# Reading an antibody interface on a DUF1801 protein

The target is a DUF1801 domain-containing protein from a Euryarchaeota archaeon; the sequence shown may be just one domain of it.

Target: MKNDKFVFLWSQIVELVKLECEGLNIIREQPGDLRIETLEGRPFVTIRIQRRHVGVYLLPLYYHQHLITKYIDELRKGKTTLYFTQNTNVDEVEIRNLIQNCRTMIGRY

The site is largely helical, running from V7 to E20 and taking in E92 and R96. Strands contribute E29, Q30 and L34, and loops add M1, D4, P31 and G32. The binder is an antibody Fv.

Starting design: VH: EVQLQQSGPELEKPGASVKISCMASGYTFTADYINWVKQSNGKSLEWIGNIITWAGAARYNQKFKDKATLTVDKSSSTAYMQLKSLTSEDSAVYYCARQNIFKPSSPQDDYWGQGTSVTVSS VL: DIVMTQSPATLSVTPGDRVSLSCRASQSISKYLHWYQQKSHESPRLLIKYASKSGIPSRFSGSGSGSDFTLSINSVEPEDVGVYYCQNVLNSQYTFGSGTKLEIK

Numbering is sequential along each chain. Binder residues are marked VH or VL, and unmarked residues are the target's. Every structure here is predicted, and every effect on binding is computed from those structures rather than measured.

## Round 1: VH P104K and VL N91Y

VH P104, in CDR-H3, rests against E15, K18 and L19, while VL N91 meets E92 and makes a backbone hydrogen bond with it. Is predicted binding impaired by lysine and tyrosine here? Yes, severely, so we keep the starting design.

The variant has no reliable placement on the target. A lysine beside K18 may be repelled, though the tyrosine could equally be responsible.

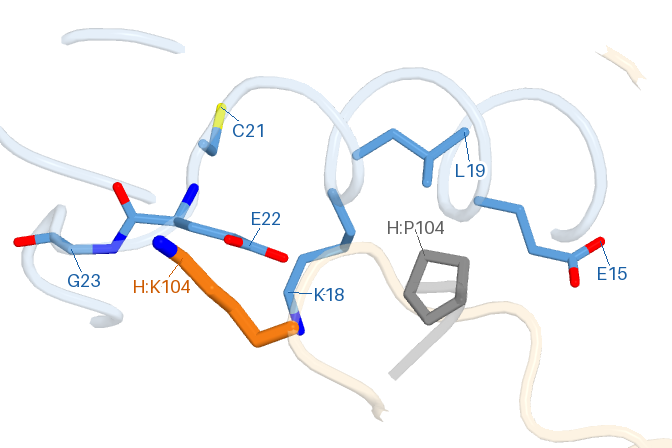
VH P104K is overlaid on the earlier pose near E15, K18 and L19, with the old side chain gray, the new one orange and target residues blue. In every panel, a dashed line is a polar contact in that particular model; some don't hold up in repeat predictions, and the text doesn't count them.

## Round 2: VL Y32M and VL Y50S

VL Y32 lies against L16 and E92, and VL Y50 covers L19. Does replacing both tyrosines cost us anything in modelled binding? Yes, a great deal.

No dependable complex emerges. Removing both rings plausibly leaves the target's leucines poorly covered.

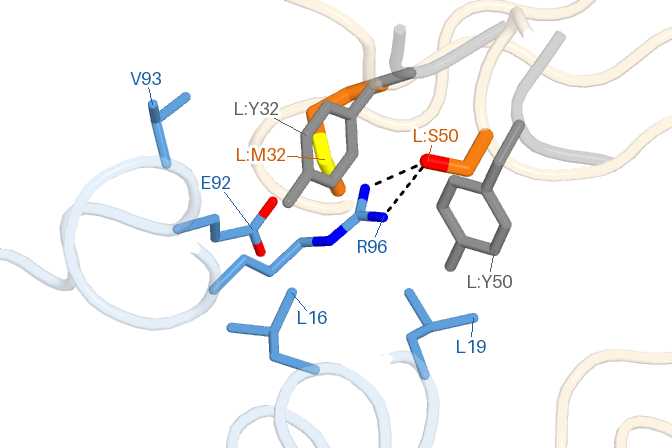
VL Y32M and VL Y50S are shown with L16, L19 and E92.

## Round 3: VH Q99L and VL Y50R

VH Q99 hydrogen-bonds to E15, and VL Y50 sits on L19. Is predicted binding better after these swaps, or not? Not. It's far worse.

The binder's position becomes uncertain. Leucine cannot hydrogen-bond through its side chain, and arginine brings charge to a hydrophobic contact; either might matter.

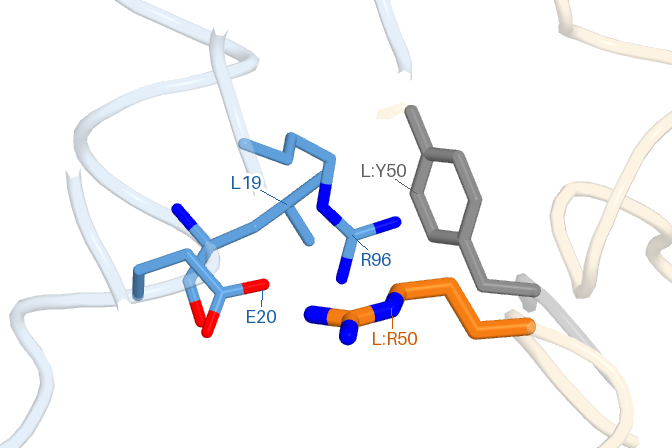
VL Y50R is overlaid on the earlier pose near L19, E20 and R96.

## Round 4: VH T30I, VH N50D, VH F102L and VL Y50M

VH T30 grazes P31, and VH N50 grazes F8. VH F102 nestles among W10, V14, E29 and Q30, with a backbone hydrogen bond to K18, while VL Y50 covers L19. How does this variant compare with the best design so far in expected affinity? It falls far short.

There is no trustworthy pose to inspect. The loss of aromatic rings is a reasonable suspect, but four swaps share the result.

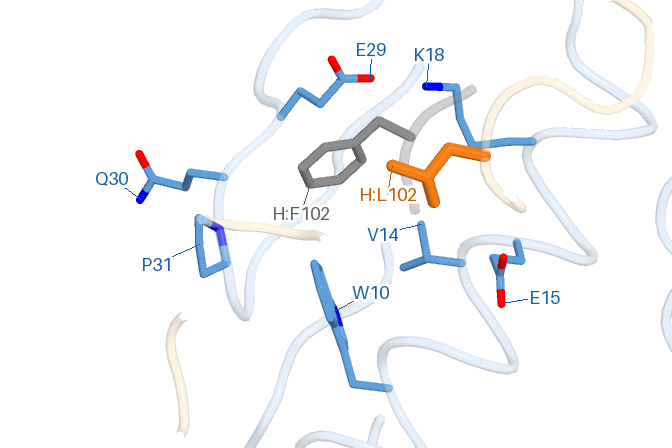
VH F102L is overlaid on the earlier pose among W10, V14, E29 and Q30.

## Round 5: VH A58I and VH F102L

VH A58 only brushes F8, whereas VH F102 reaches W10, V14, E29 and Q30. Is modelled binding impaired by this pair? Yes, plainly.

VH L102 keeps the backbone bond to K18 and the contact with E29 but loses W10, V14 and Q30. VH I58 remains marginal, and VH I101 picks up E15. Leucine probably fills too little of the ring's space, although that swap is not tested alone.

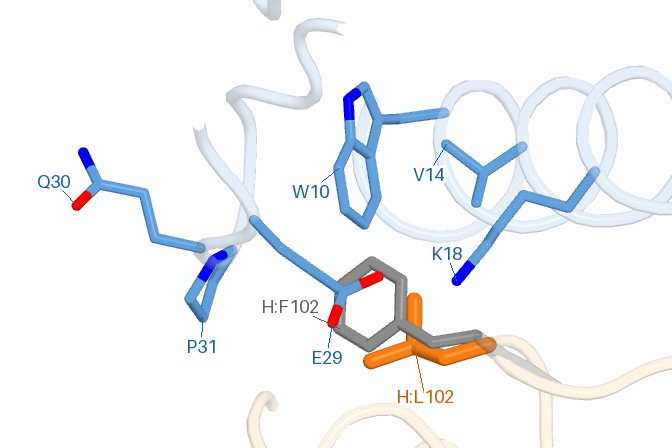
VH F102L is shown with W10, V14, K18 and E29.

## Round 6: VH R59G and VH P104H

VH R59 leans on F8, and VH P104 on E15, K18 and L19. Do glycine and histidine cost us any predicted binding? Yes, the loss is large.

The model finds no convincing arrangement. Glycine removes the side chain beside F8, and histidine may be too bulky for the proline's place.

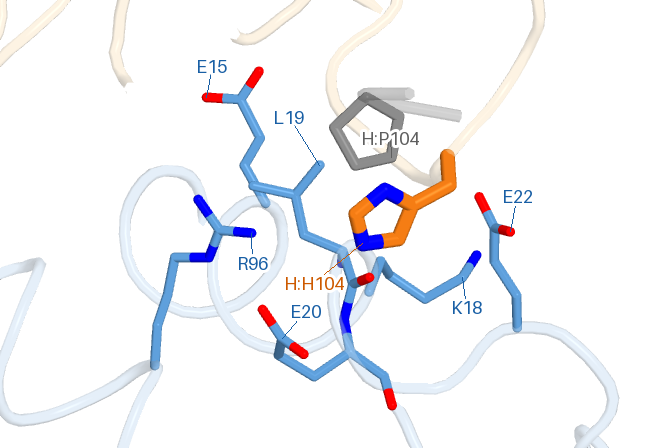
VH P104H is overlaid on the earlier pose near E15, K18 and L19.

## Round 7: VH I52L, VH R59W, VH Q99Y and VL Y32R

VH I52 touches V7 and F8, VH R59 touches F8, VH Q99 bonds to E15, and VL Y32 meets L16 and E92. Is computed binding better after all four swaps, or not? It is much worse.

With no credible pose, contacts cannot explain the drop. Crowding by the large new rings is one possibility.

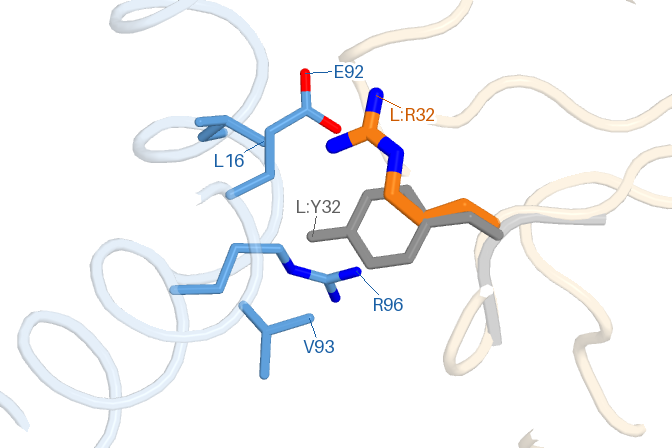
VL Y32R is overlaid on the earlier pose near L16, E92 and R96.

## Round 8: VH Y33L and VL V89I

VH Y33 contacts F8, S11 and E15, hydrogen-bonding to the last. VL V89 has no lasting contact with the target. How does this variant's predicted affinity compare with that of the best design so far? It falls well below.

The complex cannot be placed with confidence. A wholly nonpolar leucine may suit S11 and E15 poorly, though an indirect effect of VL V89I remains possible.

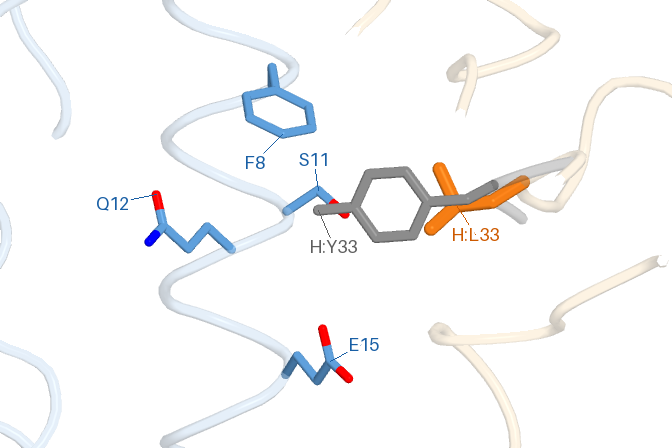
VH Y33L is shown with F8, S11 and E15.

## Round 9: VH I52R and VL S92R

VH I52 sits against V7 and F8, and VL S92 skims the target's E92. Is expected binding impaired by these arginines? Yes, heavily.

The prediction gives no secure pose. Arginine might look attractive near E92, but at VH 52 it puts a long, charged side chain on a greasy patch.

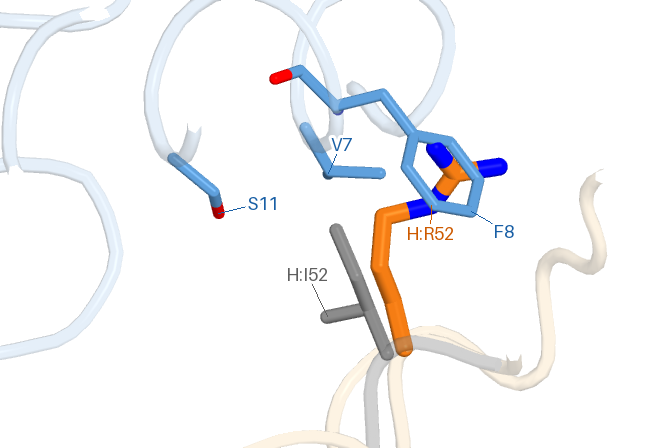
VH I52R is overlaid on the earlier pose near V7, F8 and S11.

## Round 10: VH Y33Q, VH W54F, VL K31I and VL K53Y

VH Y33 contacts F8 and S11 and bonds to E15, while VH W54 lies against V7, W10 and P31. Neither VL K31 nor VL K53 touches the target consistently. Does this set cost us anything in predicted binding? No, it gains binding, and all four swaps carry forward into the new best design so far.

VH F54 keeps the tryptophan's partners, and VH Q33 only skims S11 and E15. VL I31 now meets R96, and VL Y53 meets L19. The added light-chain contacts may explain the gain, as may removing positive charge near R96, but no swap is isolated.

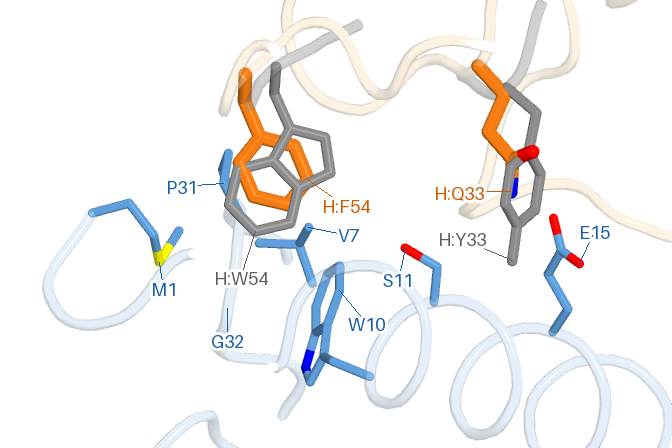
VH W54F and VH Y33Q are shown with V7, W10, S11, E15 and P31.

## Round 11: VH A58L, VH F102W, VL S30T and VL Y53F

VH A58 brushes F8, VH F102 sits among W10, V14, E29 and Q30, VL S30 grazes R96, and VL Y53 covers L19. Is modelled binding better after these swaps, or not? Not. It's worse, and we keep the round 10 design.

VH W102 retains the old contacts and adds L34, VL T30 meets V93, and VL F53 stays on L19. VH L58 remains marginal. VH A57 gains V7, while VH S105 loses its hydrogen bond to E22. These contacts don't clearly explain the decline.

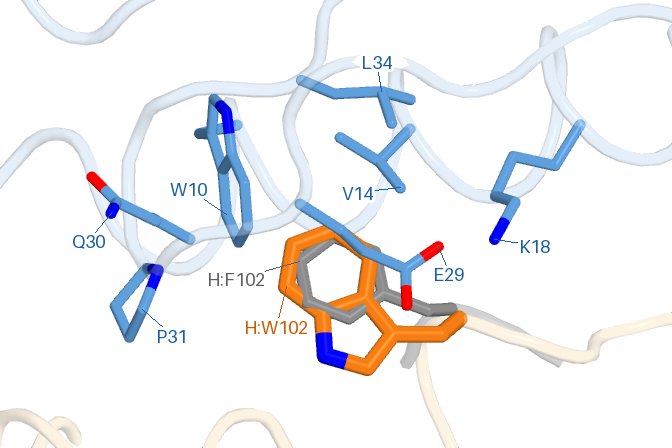
VH F102W is shown with W10, V14, E29, Q30 and L34.

## Round 12: VH T30N and VL L90H

VH T30 now has no regular target contact, and VL L90 just reaches E92. How does the variant compare with the best design so far in computed affinity? It matches closely, so neither swap is adopted.

VH N30 settles against P31, and VL H90 still only grazes E92. Both positions probably lie too near the rim for these swaps to matter.

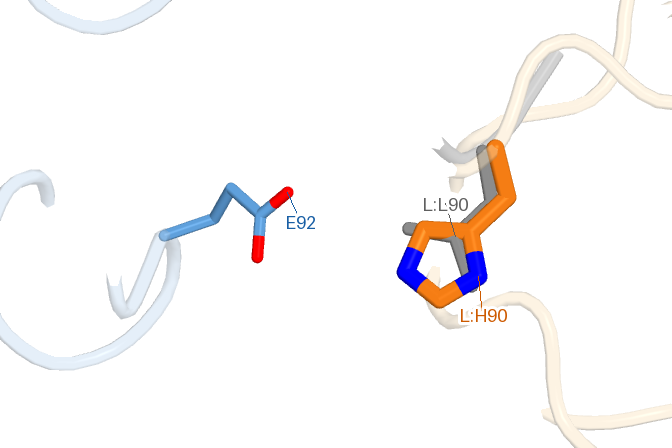
VL L90H is shown beside E92.

## Round 13: VH Q99K and VH P104V

VH Q99 hydrogen-bonds to E15, and VH P104 rests on E15, K18 and L19. Is predicted binding impaired by lysine and valine? No, it's preserved, but without a gain we leave both behind.

VH K99 forms a salt bridge with E15, and VH V104 keeps the proline's partners. VH Q33 gains a hydrogen bond to S11, and VL Y50 one to E15. VH I101 trades V14 for W10, while VL Y32 loses E92. These swaps seem to conserve the useful chemistry: a donor for E15 and a compact nonpolar group by L19.

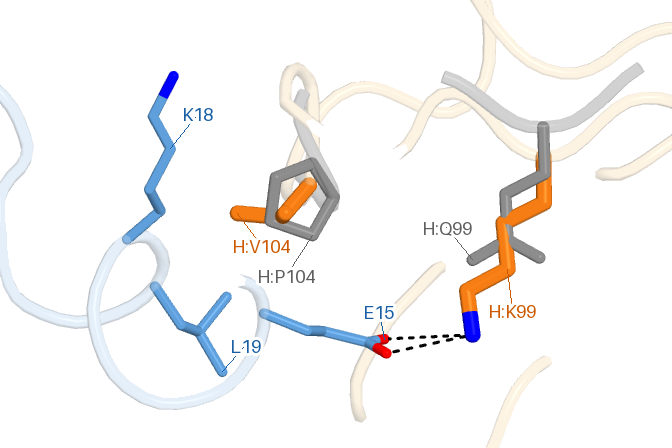
VH P104V and VH Q99K are shown with E15, K18 and L19.

## Round 14: VH Q33D, VH F54G, VH F102L and VL Y50R

VH Q33 skims S11 and E15. VH F54 covers V7, W10 and P31, VH F102 spans W10, V14, E29 and Q30, and VL Y50 covers L19. Do these swaps cost us any expected binding? Yes, very much.

No reliable pose survives. Stripping out the rings likely removes hydrophobic contact, and the aspartate may repel E15.

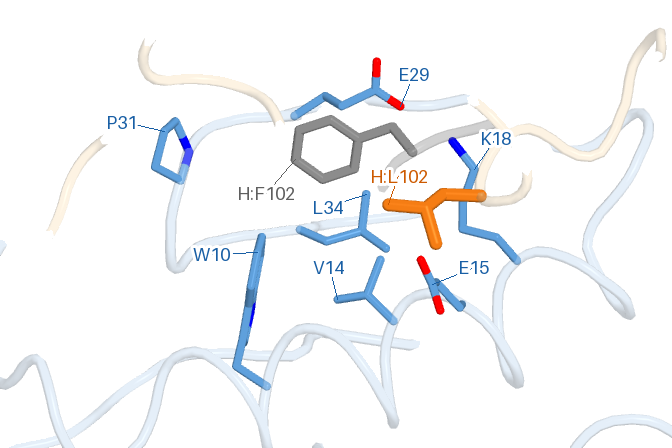
VH F102L is overlaid on the earlier pose near W10, V14, E29 and L34.

## Round 15: VH T30Q, VH A55G, VH F102R and VL I31G

VH T30 stays clear of the target, VH A55 touches V7, VH F102 lies among W10, V14, E29 and Q30, and VL I31 meets R96. Is predicted binding better after this set, or not? It is far worse.

VH R102 keeps the backbone bond to K18 and forms a salt bridge with E29, but gives up W10, V14 and Q30. VH G55 leaves V7 and merely brushes D4, and VL G31 lets go of R96. VH F54 also loses W10, and VH I101 loses V14. VH Q30 reaches P31 and VL Y50 bonds to E15, yet the gains apparently cannot repay so much lost packing.

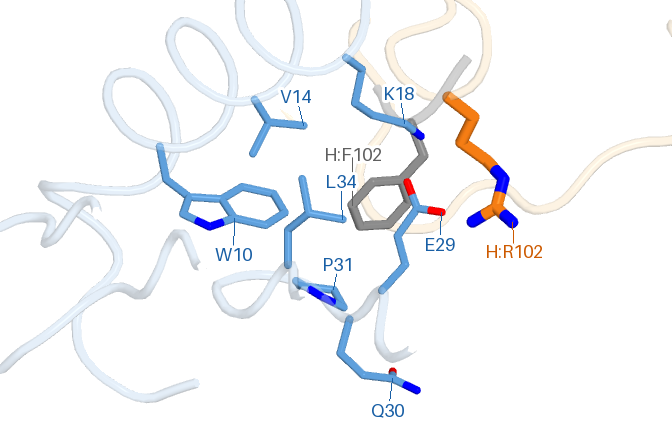
VH F102R is shown with W10, V14, K18 and E29.

## Round 16: VL S30T and VL N91S

In the round 10 design, VL S30 grazes R96 and VL N91 only grazes E92. How does this variant's predicted affinity compare? It outperforms the best design so far, and both swaps are kept.

VL T30 hydrogen-bonds to E92, while VL S91 has no lasting target contact. VL I31 gains E92, VH Q33 gains F8 and VH F102 gains side-on contact with K18, though VH S105 loses its bond to E22. The smaller serine may let CDR-L1 settle against E92. VL S30T made no such bond in round 11, so its value seems to depend on context.

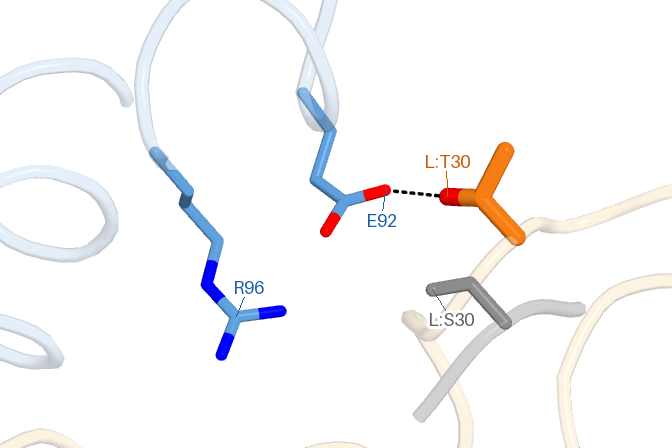
VL S30T is shown with E92 and R96.

## The resulting design

The round 16 variant is the best overall, with a confidently modelled interface and far better predicted binding than the start. It carries VH Y33Q and VH W54F, along with VL S30T, VL K31I, VL K53Y and VL N91S.

Final design: VH: EVQLQQSGPELEKPGASVKISCMASGYTFTADQINWVKQSNGKSLEWIGNIITFAGAARYNQKFKDKATLTVDKSSSTAYMQLKSLTSEDSAVYYCARQNIFKPSSPQDDYWGQGTSVTVSS VL: DIVMTQSPATLSVTPGDRVSLSCRASQSITIYLHWYQQKSHESPRLLIKYASYSGIPSRFSGSGSGSDFTLSINSVEPEDVGVYYCQNVLSSQYTFGSGTKLEIK

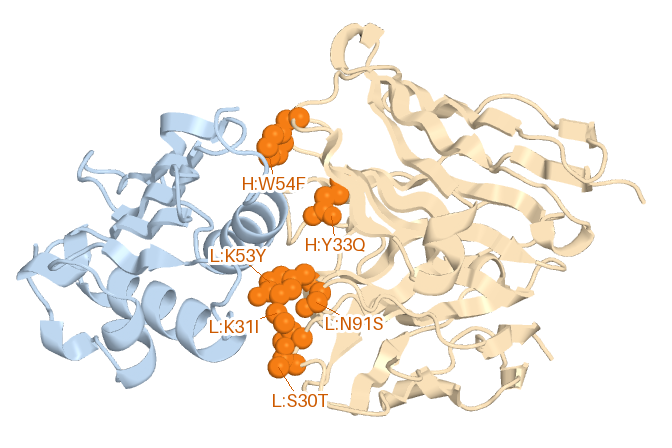
The whole final complex shows the target in pale blue, the binder in pale orange and the side chains that differ from the start as orange spheres.

## What this target wants

The predictions favor hydrophobic cover along the target's helix, with hydrogen-bond donors at its glutamates. Because swaps always come in groups, each preference is an inference.

Phenylalanine at VH 102 appears central, contacting W10, V14, K18, E29, Q30 and L34; every variant with leucine, tryptophan or arginine there fares worse. The V7 and F8 patch suits VH I52, VH A55 and VH A57, with VH R59 alongside and an aromatic ring at VH 54 reaching W10 and P31. VH I101 covers S11 and V14.

Around L19, the models favor tyrosines at VL 50 and VL 53 and a compact proline or valine at VH 104. E15 accepts glutamine or lysine at VH 99, and nearby VH 33 works as glutamine or tyrosine. Near E92 and R96, the favored combination is VL T30, VL I31 and VL Y32, with a small serine at VL 91.

The predictions argue against stripping rings from the interface, placing charge on its hydrophobic patches, removing the donor at VH 99, or trading broad packing for a salt bridge.